# Shaping a Two-Helix Minibinder for an OmpR/PhoB-Type Domain

The starting design is a 64-residue minibinder that lays two helices against an OmpR/PhoB-type domain-containing protein from Hyphomicrobiales. All structures and outcomes here are computed predictions, unverified by measurement.

Target sequence: MTLRDDLIAKLEAENDELRARCRALEEVLGFTFEAPPQFGFTRNETVIFGLLLKQKLVMRTSMMDALYLHKQDEAQIKIVDVWVCKMRRKLRPYGIAIQTQWGQGYFLPPASKAIAQGLLDDARAA

Starting design: SEIEEIEDTLTEIYMILLRRVAELRSEIAAGEPGIPEKIAELKRVKRIQDEILEILFKLVRENQ

Predicted starting complex, target first:
Amino acid sequence: MTLRDDLIAKLEAENDELRARCRALEEVLGFTFEAPPQFGFTRNETVIFGLLLKQKLVMRTSMMDALYLHKQDEAQIKIVDVWVCKMRRKLRPYGIAIQTQWGQGYFLPPASKAIAQGLLDDARAA
Amino acid sequence: SEIEEIEDTLTEIYMILLRRVAELRSEIAAGEPGIPEKIAELKRVKRIQDEILEILFKLVRENQ
């Protein structure tokens, strides 16, 4: 093992620790996302849905990174497609569609974002 | 549903295995003892992950 490999491993570990601390601080400060409870999302699905609401396009690697699953190979990243399929089933009754951007990732069309945001506003006003 | 519970369970097992893969890679990179055994475990875990993923895709596609 080279000195460079040792440095890279140390920096990656420090990066992971800093990310964990950022998430803990976000939770304390109340920045955690909550999906409408009627969706029945798991914790992982909730995280992914929050990304879909905030970004125009969410890359598959970004979904993995948000769940602290960095540096997975292409075969393992396919689990994202399973998560999206499960979310699509749960969202179908509400007319919310997750669309595929082939070869890249997923997004919510503006109409779907509007429906989702309305449900979120209703849940928060209660 | 029972199928949704199976999907959730297999997904959770897959996540546990992802974390185990990351642990093994870190241990190997750090030069911890038992490198040949760790490499063998890594290969076995990845094989199990492939099988779980194949099952998951069949389940979610059949229930679309």

The binder's first helix rests Thr11, Tyr14, Met15 and Leu18 on a patch that includes the target's Leu69, Ile79 and Trp83. Its second helix sets Leu53, Leu56, Phe57 and Val60 along the target helix from Lys78 to Lys86. Each round makes replacements in the working design, the best binder so far.

## The middle of the interface and its flanks

True or false: Gln49 to Glu would boost the binder's affinity. False; predicted affinity goes down. Glu49 keeps the second helix's hydrogen bond to target Gln76 but no longer packs against it, and binder Tyr14, Leu18 and Arg25 lose contacts too. A neutral amide seems to suit this spot better than a charge.

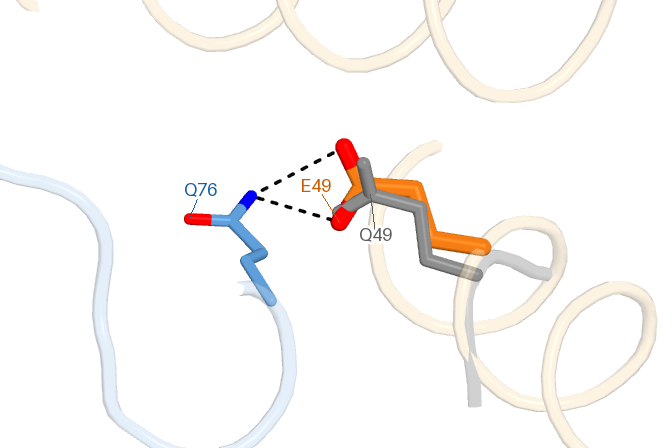
Gln49 to Glu beside target Gln76, with the old side chain gray, the new one orange and target residues blue. In every panel, a dashed line is a polar contact in that particular model; a bond that most other predictions lack is treated as absent in the text.

Does the variant with Glu7 to Asp, Tyr14 to Asn, Ile28 to Thr and Phe57 to Val show enhanced affinity? No, predicted affinity is greatly diminished, and no reliable pose emerges. Shorter side chains may cost Glu7 its salt bridges to target Lys86 and Arg89, and remove aromatic cover from target Ile79 and Val82, but the blame cannot be divided.

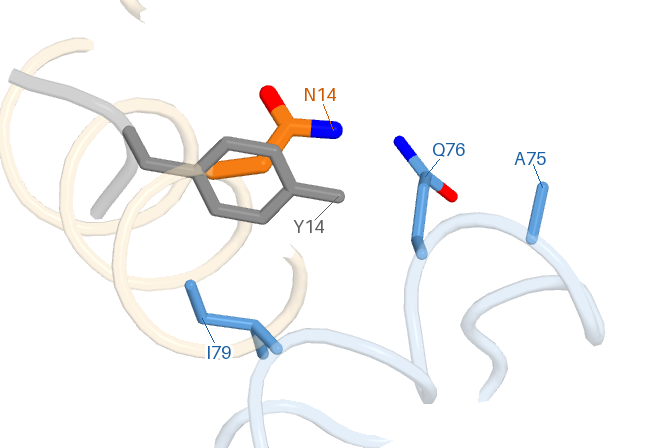
Tyr14 to Asn, overlaid on the earlier pose, near target Gln76 and Ile79.

Would Ile28 to Phe, Ala30 to Thr, Lys46 to Ala and Val60 to Leu make binding weaker or stronger? Much weaker, the model predicts, with no clear placement on the target. Alanine cannot reproduce Lys46's salt bridge to target Asp73, one possible cause among these replacements.

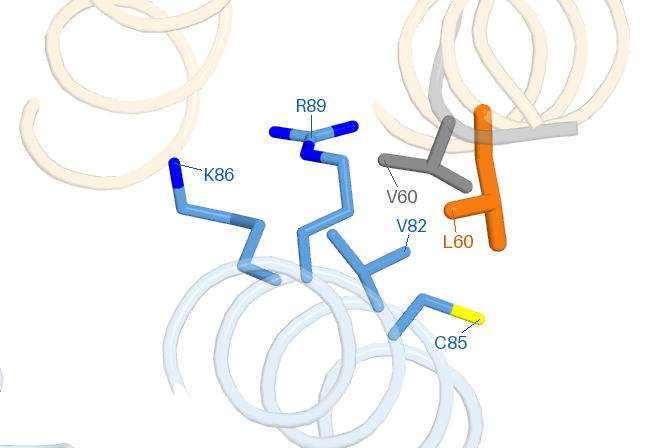
Val60 to Leu, overlaid on the earlier pose, near target Cys85 and Lys86.

True or false: Ala30 to Ser, Leu56 to Lys, Phe57 to Met and Val60 to Ala would raise affinity. False; computed affinity falls sharply and the pose becomes uncertain. Binder Leu56 and Phe57 normally cover target Val82, so adding charge while trimming this nonpolar face plausibly spoils the fit.

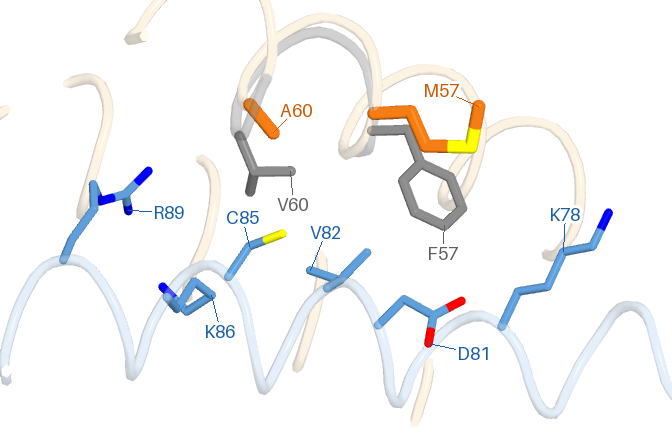
Val60 to Ala and Phe57 to Met, overlaid on the earlier pose, near target Asp81, Val82 and Cys85.

Does Tyr14 to Pro enhance affinity? No, it is predicted to diminish it greatly, leaving no dependable pose. The tyrosine lies on target Ile79 and hydrogen-bonds to the backbone of target Gln76. Proline removes that side chain and probably disturbs the first helix as well.

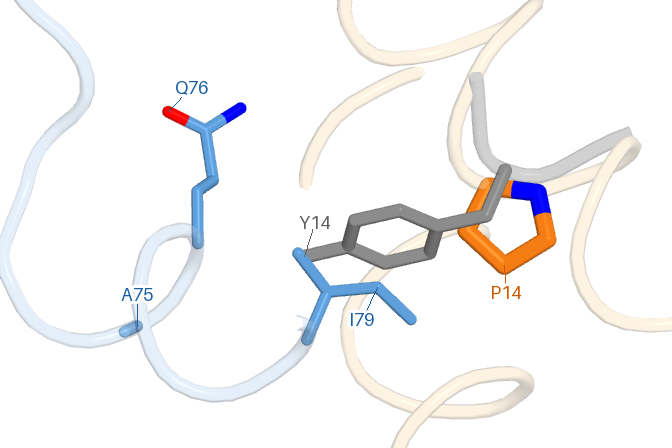
Tyr14 to Pro, overlaid on the earlier pose, near target Gln76 and Ile79.

Would the Val60 to Phe variant bind more weakly or more strongly? Far more weakly, by prediction. The ring reaches beyond target Cys85 and Lys86 to Val82 and Arg89, yet binder Glu7 loses its salt bridge to target Lys86, and binder Leu18 leaves target Leu69. The extra bulk may lever the binder out of position.

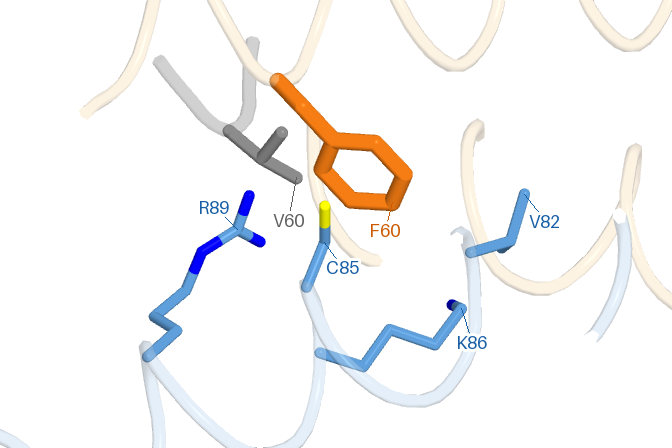
Val60 to Phe among target Val82, Cys85, Lys86 and Arg89.

True or false: Asp8 to Leu, Tyr14 to Ile, Arg19 to Phe and Asn63 to Glu would boost affinity. False; expected affinity drops steeply, without a settled pose. The new side chains cannot supply Asp8's salt bridge to target Lys86 or Tyr14's hydrogen bond, and either loss could contribute.

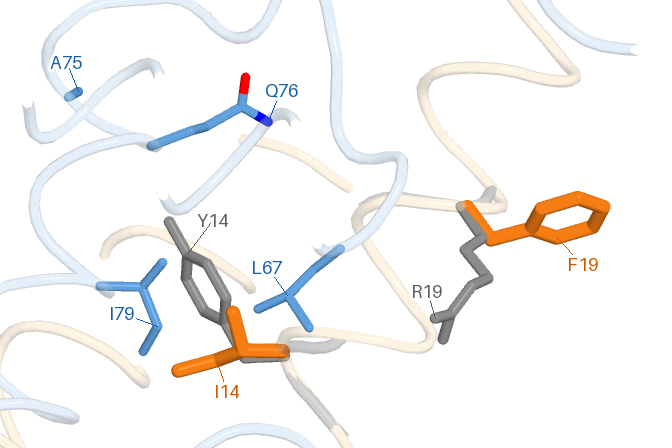
Tyr14 to Ile and Arg19 to Phe, overlaid on the earlier pose, near target Leu67, Gln76 and Ile79.

## Around the target's Leu69 and Gln76

Does the Leu18 to Asn variant show enhanced affinity? No, modelled affinity is diminished. Leucine touches target Leu69, Gln72 and Gln76, whereas asparagine keeps only Leu69, and binder Arg25 loses its hydrogen bond to the target backbone. This site appears to prefer a nonpolar side chain.

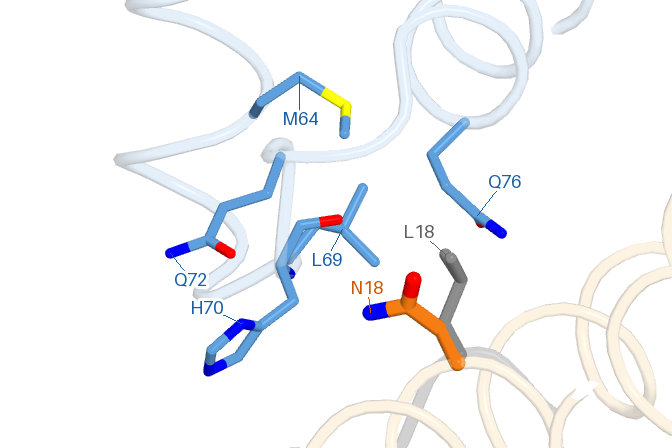
Leu18 to Asn beside target Leu69, Gln72 and Gln76.

Would Glu4 to Met, Met15 to Trp, Leu18 to Asn and Leu56 to Trp weaken binding or strengthen it? The prediction is much weaker binding, with no trustworthy pose. Asn18 is already unfavorable alone, and tryptophans may crowd the places where Met15 meets target Trp83 and Leu56 meets target Val82.

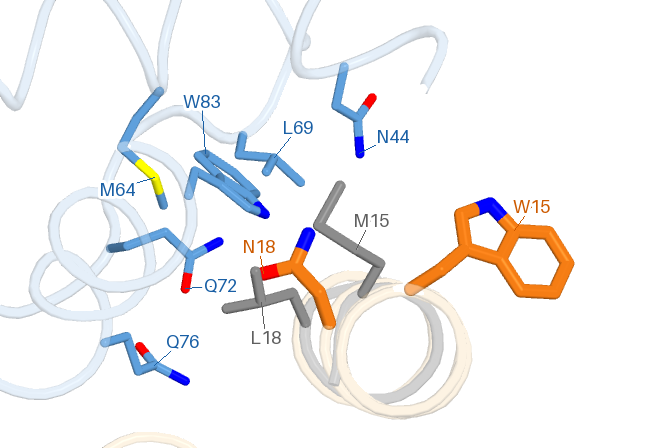
Met15 to Trp and Leu18 to Asn, overlaid on the earlier pose, near target Leu69, Gln76 and Trp83.

True or false: Gln49 to Val would improve affinity. False; predicted affinity goes far down. Valine makes no lasting contact with the target, and binder Leu18 slips off target Leu69 and Gln72. Since glutamate keeps the hydrogen bond to target Gln76 and suffers less, that bond probably matters.

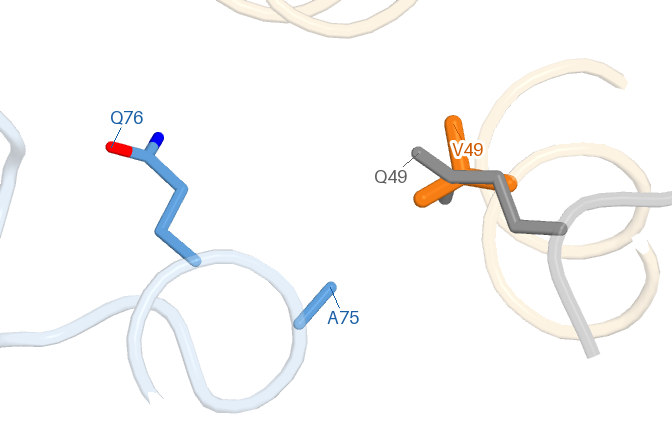
Gln49 to Val near target Ala75 and Gln76.

## The two ends of the interface

Do Glu4 to Tyr, Thr11 to Asp, Val60 to Trp and Gln64 to Tyr enhance affinity? No, computed affinity is greatly diminished, and the binder's position is unresolved. Asp11 brings charge to where threonine meets target Trp83, and Trp60 is bulkier even than the unfavorable phenylalanine. Both are plausible causes, as is disturbing Gln64's hydrogen bond to target Arg92.

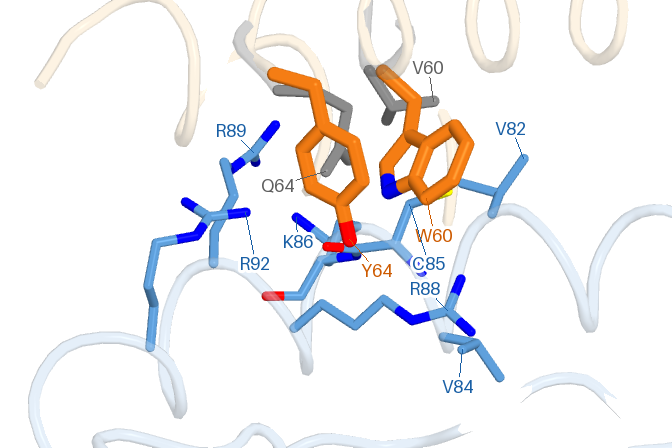
Val60 to Trp and Gln64 to Tyr, overlaid on the earlier pose, near target Cys85, Arg89 and Arg92.

Would Thr9 to Ile, Leu18 to Met, Arg19 to Asn and Val60 to Leu make binding weaker or stronger? Stronger, the model predicts, and this variant replaces the start as the working design. Met18 gives up target Leu69 but reaches target Met64 and Tyr68, and both Met18 and Asn19 form backbone hydrogen bonds with that tyrosine. Leu60 trades target Lys86 for Val82 while keeping Cys85, and Ile9 stays off the interface. Better nonpolar fit may explain the gain, though no single replacement can claim it.

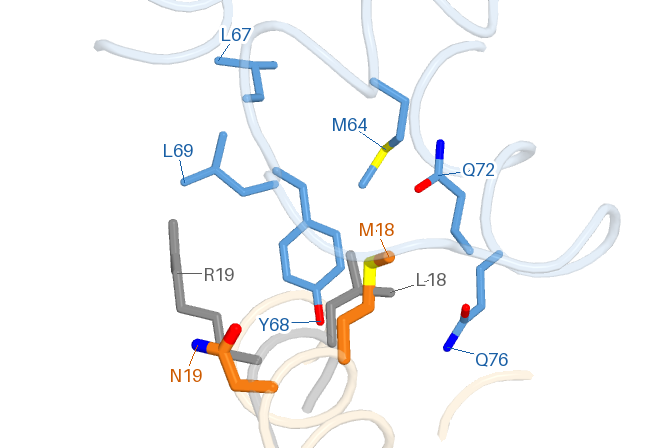
Leu18 to Met and Arg19 to Asn near target Met64, Tyr68, Gln72 and Gln76.

True or false: Glu4 to Met, Tyr14 to Ile, Ala22 to Asp and Leu56 to Lys would boost affinity. False; modelled affinity plunges and no convincing pose remains. Methionine cannot keep Glu4's new salt bridge to target Lys90, the Tyr14 ring is gone, and charges replace nonpolar contacts with target His70 and Val82. Any of these could hurt.

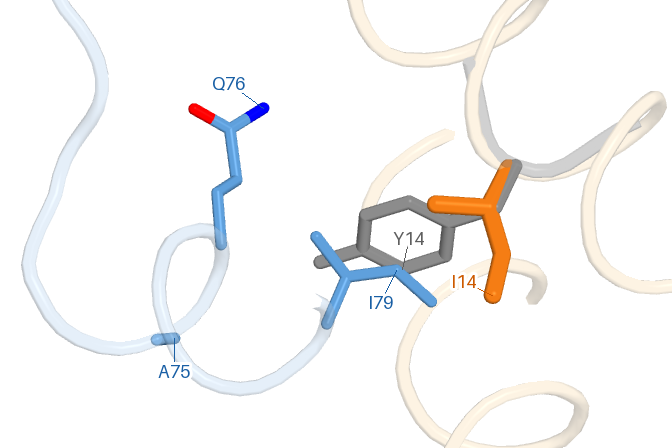
Tyr14 to Ile, overlaid on the earlier pose, near target Gln76 and Ile79.

## Around the target's Lys86

Does the Glu7 to Arg variant show enhanced affinity? No, predicted affinity is severely diminished, and the binder cannot be placed reliably. Glu7, early in the first helix, pairs with the target's positive Lys86 and Arg89. Reversing its charge likely turns attraction into repulsion.

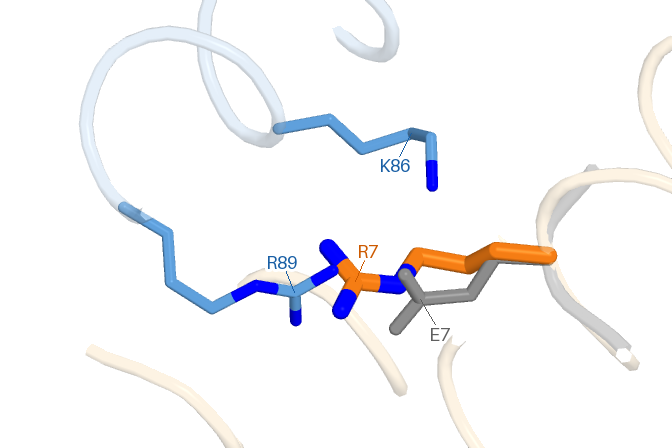
Glu7 to Arg, overlaid on the earlier pose, facing target Lys86 and Arg89.

Would Glu4 to Tyr, Glu7 to Tyr, Asn19 to Phe and Leu53 to Tyr give weaker or stronger binding? Much weaker binding is expected, with the pose in doubt. Tyrosines cannot replace the glutamates' salt bridges to target Lys86, Arg89 and Lys90, although the other new rings may also fit badly.

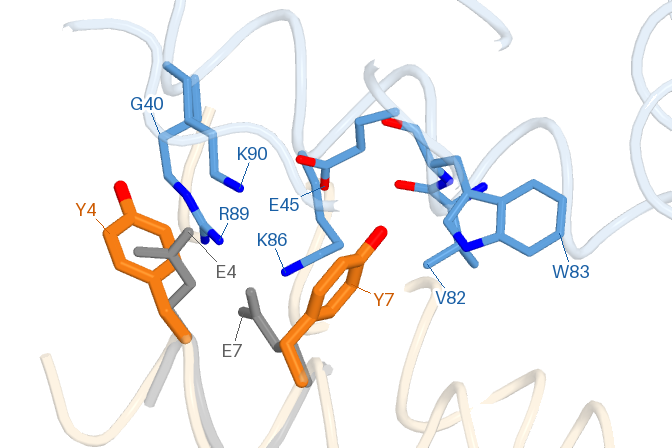
Glu7 to Tyr and Glu4 to Tyr, overlaid on the earlier pose, near target Lys86, Arg89 and Lys90.

True or false: Thr11 to Ile would raise affinity. True, predicted affinity goes up, and Ile11 joins the working design. Threonine at this stage rests only on target Ile79, while isoleucine nestles against target Val82, Trp83 and Lys86. Exchanging a hydroxyl for more hydrocarbon probably suits this largely nonpolar patch.

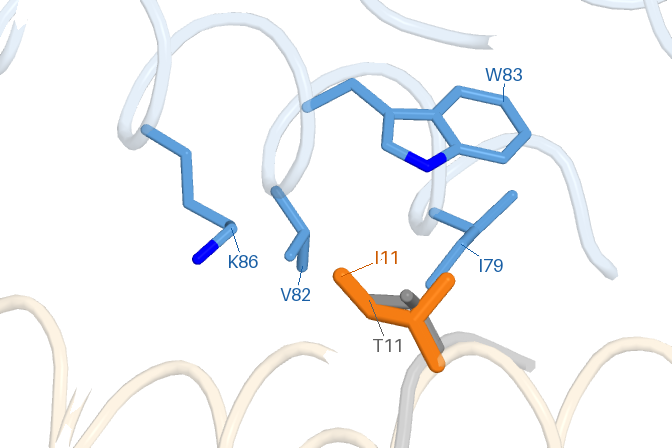
Thr11 to Ile among target Ile79, Val82, Trp83 and Lys86.

## Beside the target's Tyr68 and Ile79

Does Asn19 to Ile enhance affinity over the working design? Yes, computed affinity is enhanced, so Ile19 is carried forward. It has no stable target contact, and binder positions 18 and 19 lose their hydrogen bonds to target Tyr68. Meanwhile, binder Ile11, Met15 and Val21 gain packing against target Ile79, Leu69 and Gln72, respectively. The benefit looks indirect, perhaps because isoleucine suits a helix better than asparagine does.

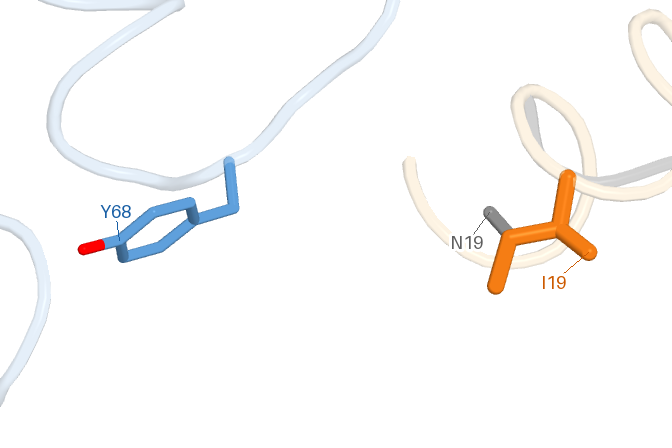
Asn19 to Ile near target Tyr68.

Would the Leu53 to Val variant bind more weakly or more strongly? Far more weakly, the model predicts, so Leu53 stays. Leucine spans target Lys78 and Ile79, but valine reaches only Lys78, and distant binder Glu4 loses salt bridges to target Lys86 and Arg89. Leucine's extra reach seems to help seat the whole binder.

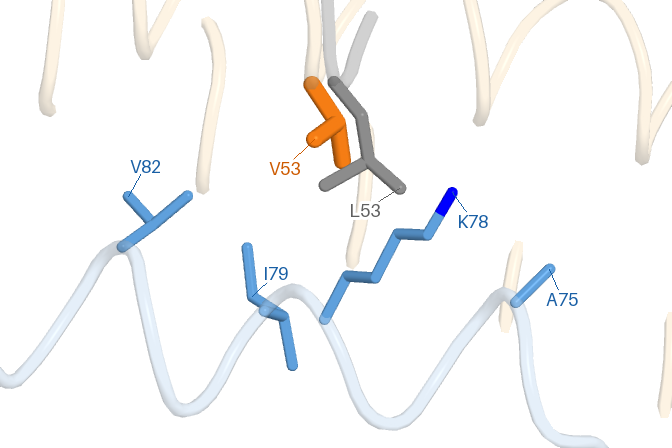
Leu53 to Val beside target Lys78 and Ile79.

## The interface as a whole

The best design carries Thr9 to Ile, Thr11 to Ile, Leu18 to Met, Arg19 to Ile and Val60 to Leu. Its interface is confidently modelled, and it is predicted to bind far better than the start.

Final design: SEIEEIEDILIEIYMILMIRVAELRSEIAAGEPGIPEKIAELKRVKRIQDEILEILFKLLRENQ

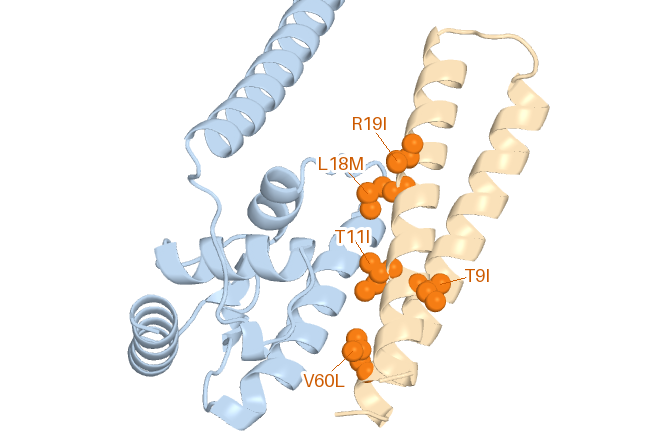
The final complex, with the target pale blue, the binder pale orange and side chains that differ from the start as orange spheres.

The predictions favor a nonpolar center over the target's Leu69, Ile79, Val82 and Trp83. The binder supplies it with Ile11, Tyr14, Met15 and Met18 on one helix and Leu53, Leu56, Phe57 and Leu60 on the other. Around it, they favor acidic binder residues, especially Glu7, facing target Lys86 and Arg89, and a neutral Gln49 hydrogen-bonding to target Gln76. Binder position 19 does better with isoleucine than asparagine, even without a direct contact.

In the binder, the predictions argue against positive charge at 7, proline at 14, asparagine at 18, glutamate or valine at 49, a shorter side chain at 53 and an aromatic ring at 60. They favor nonpolar side chains long enough to reach the target, yet small enough to leave the surrounding salt bridges and hydrogen bonds in place.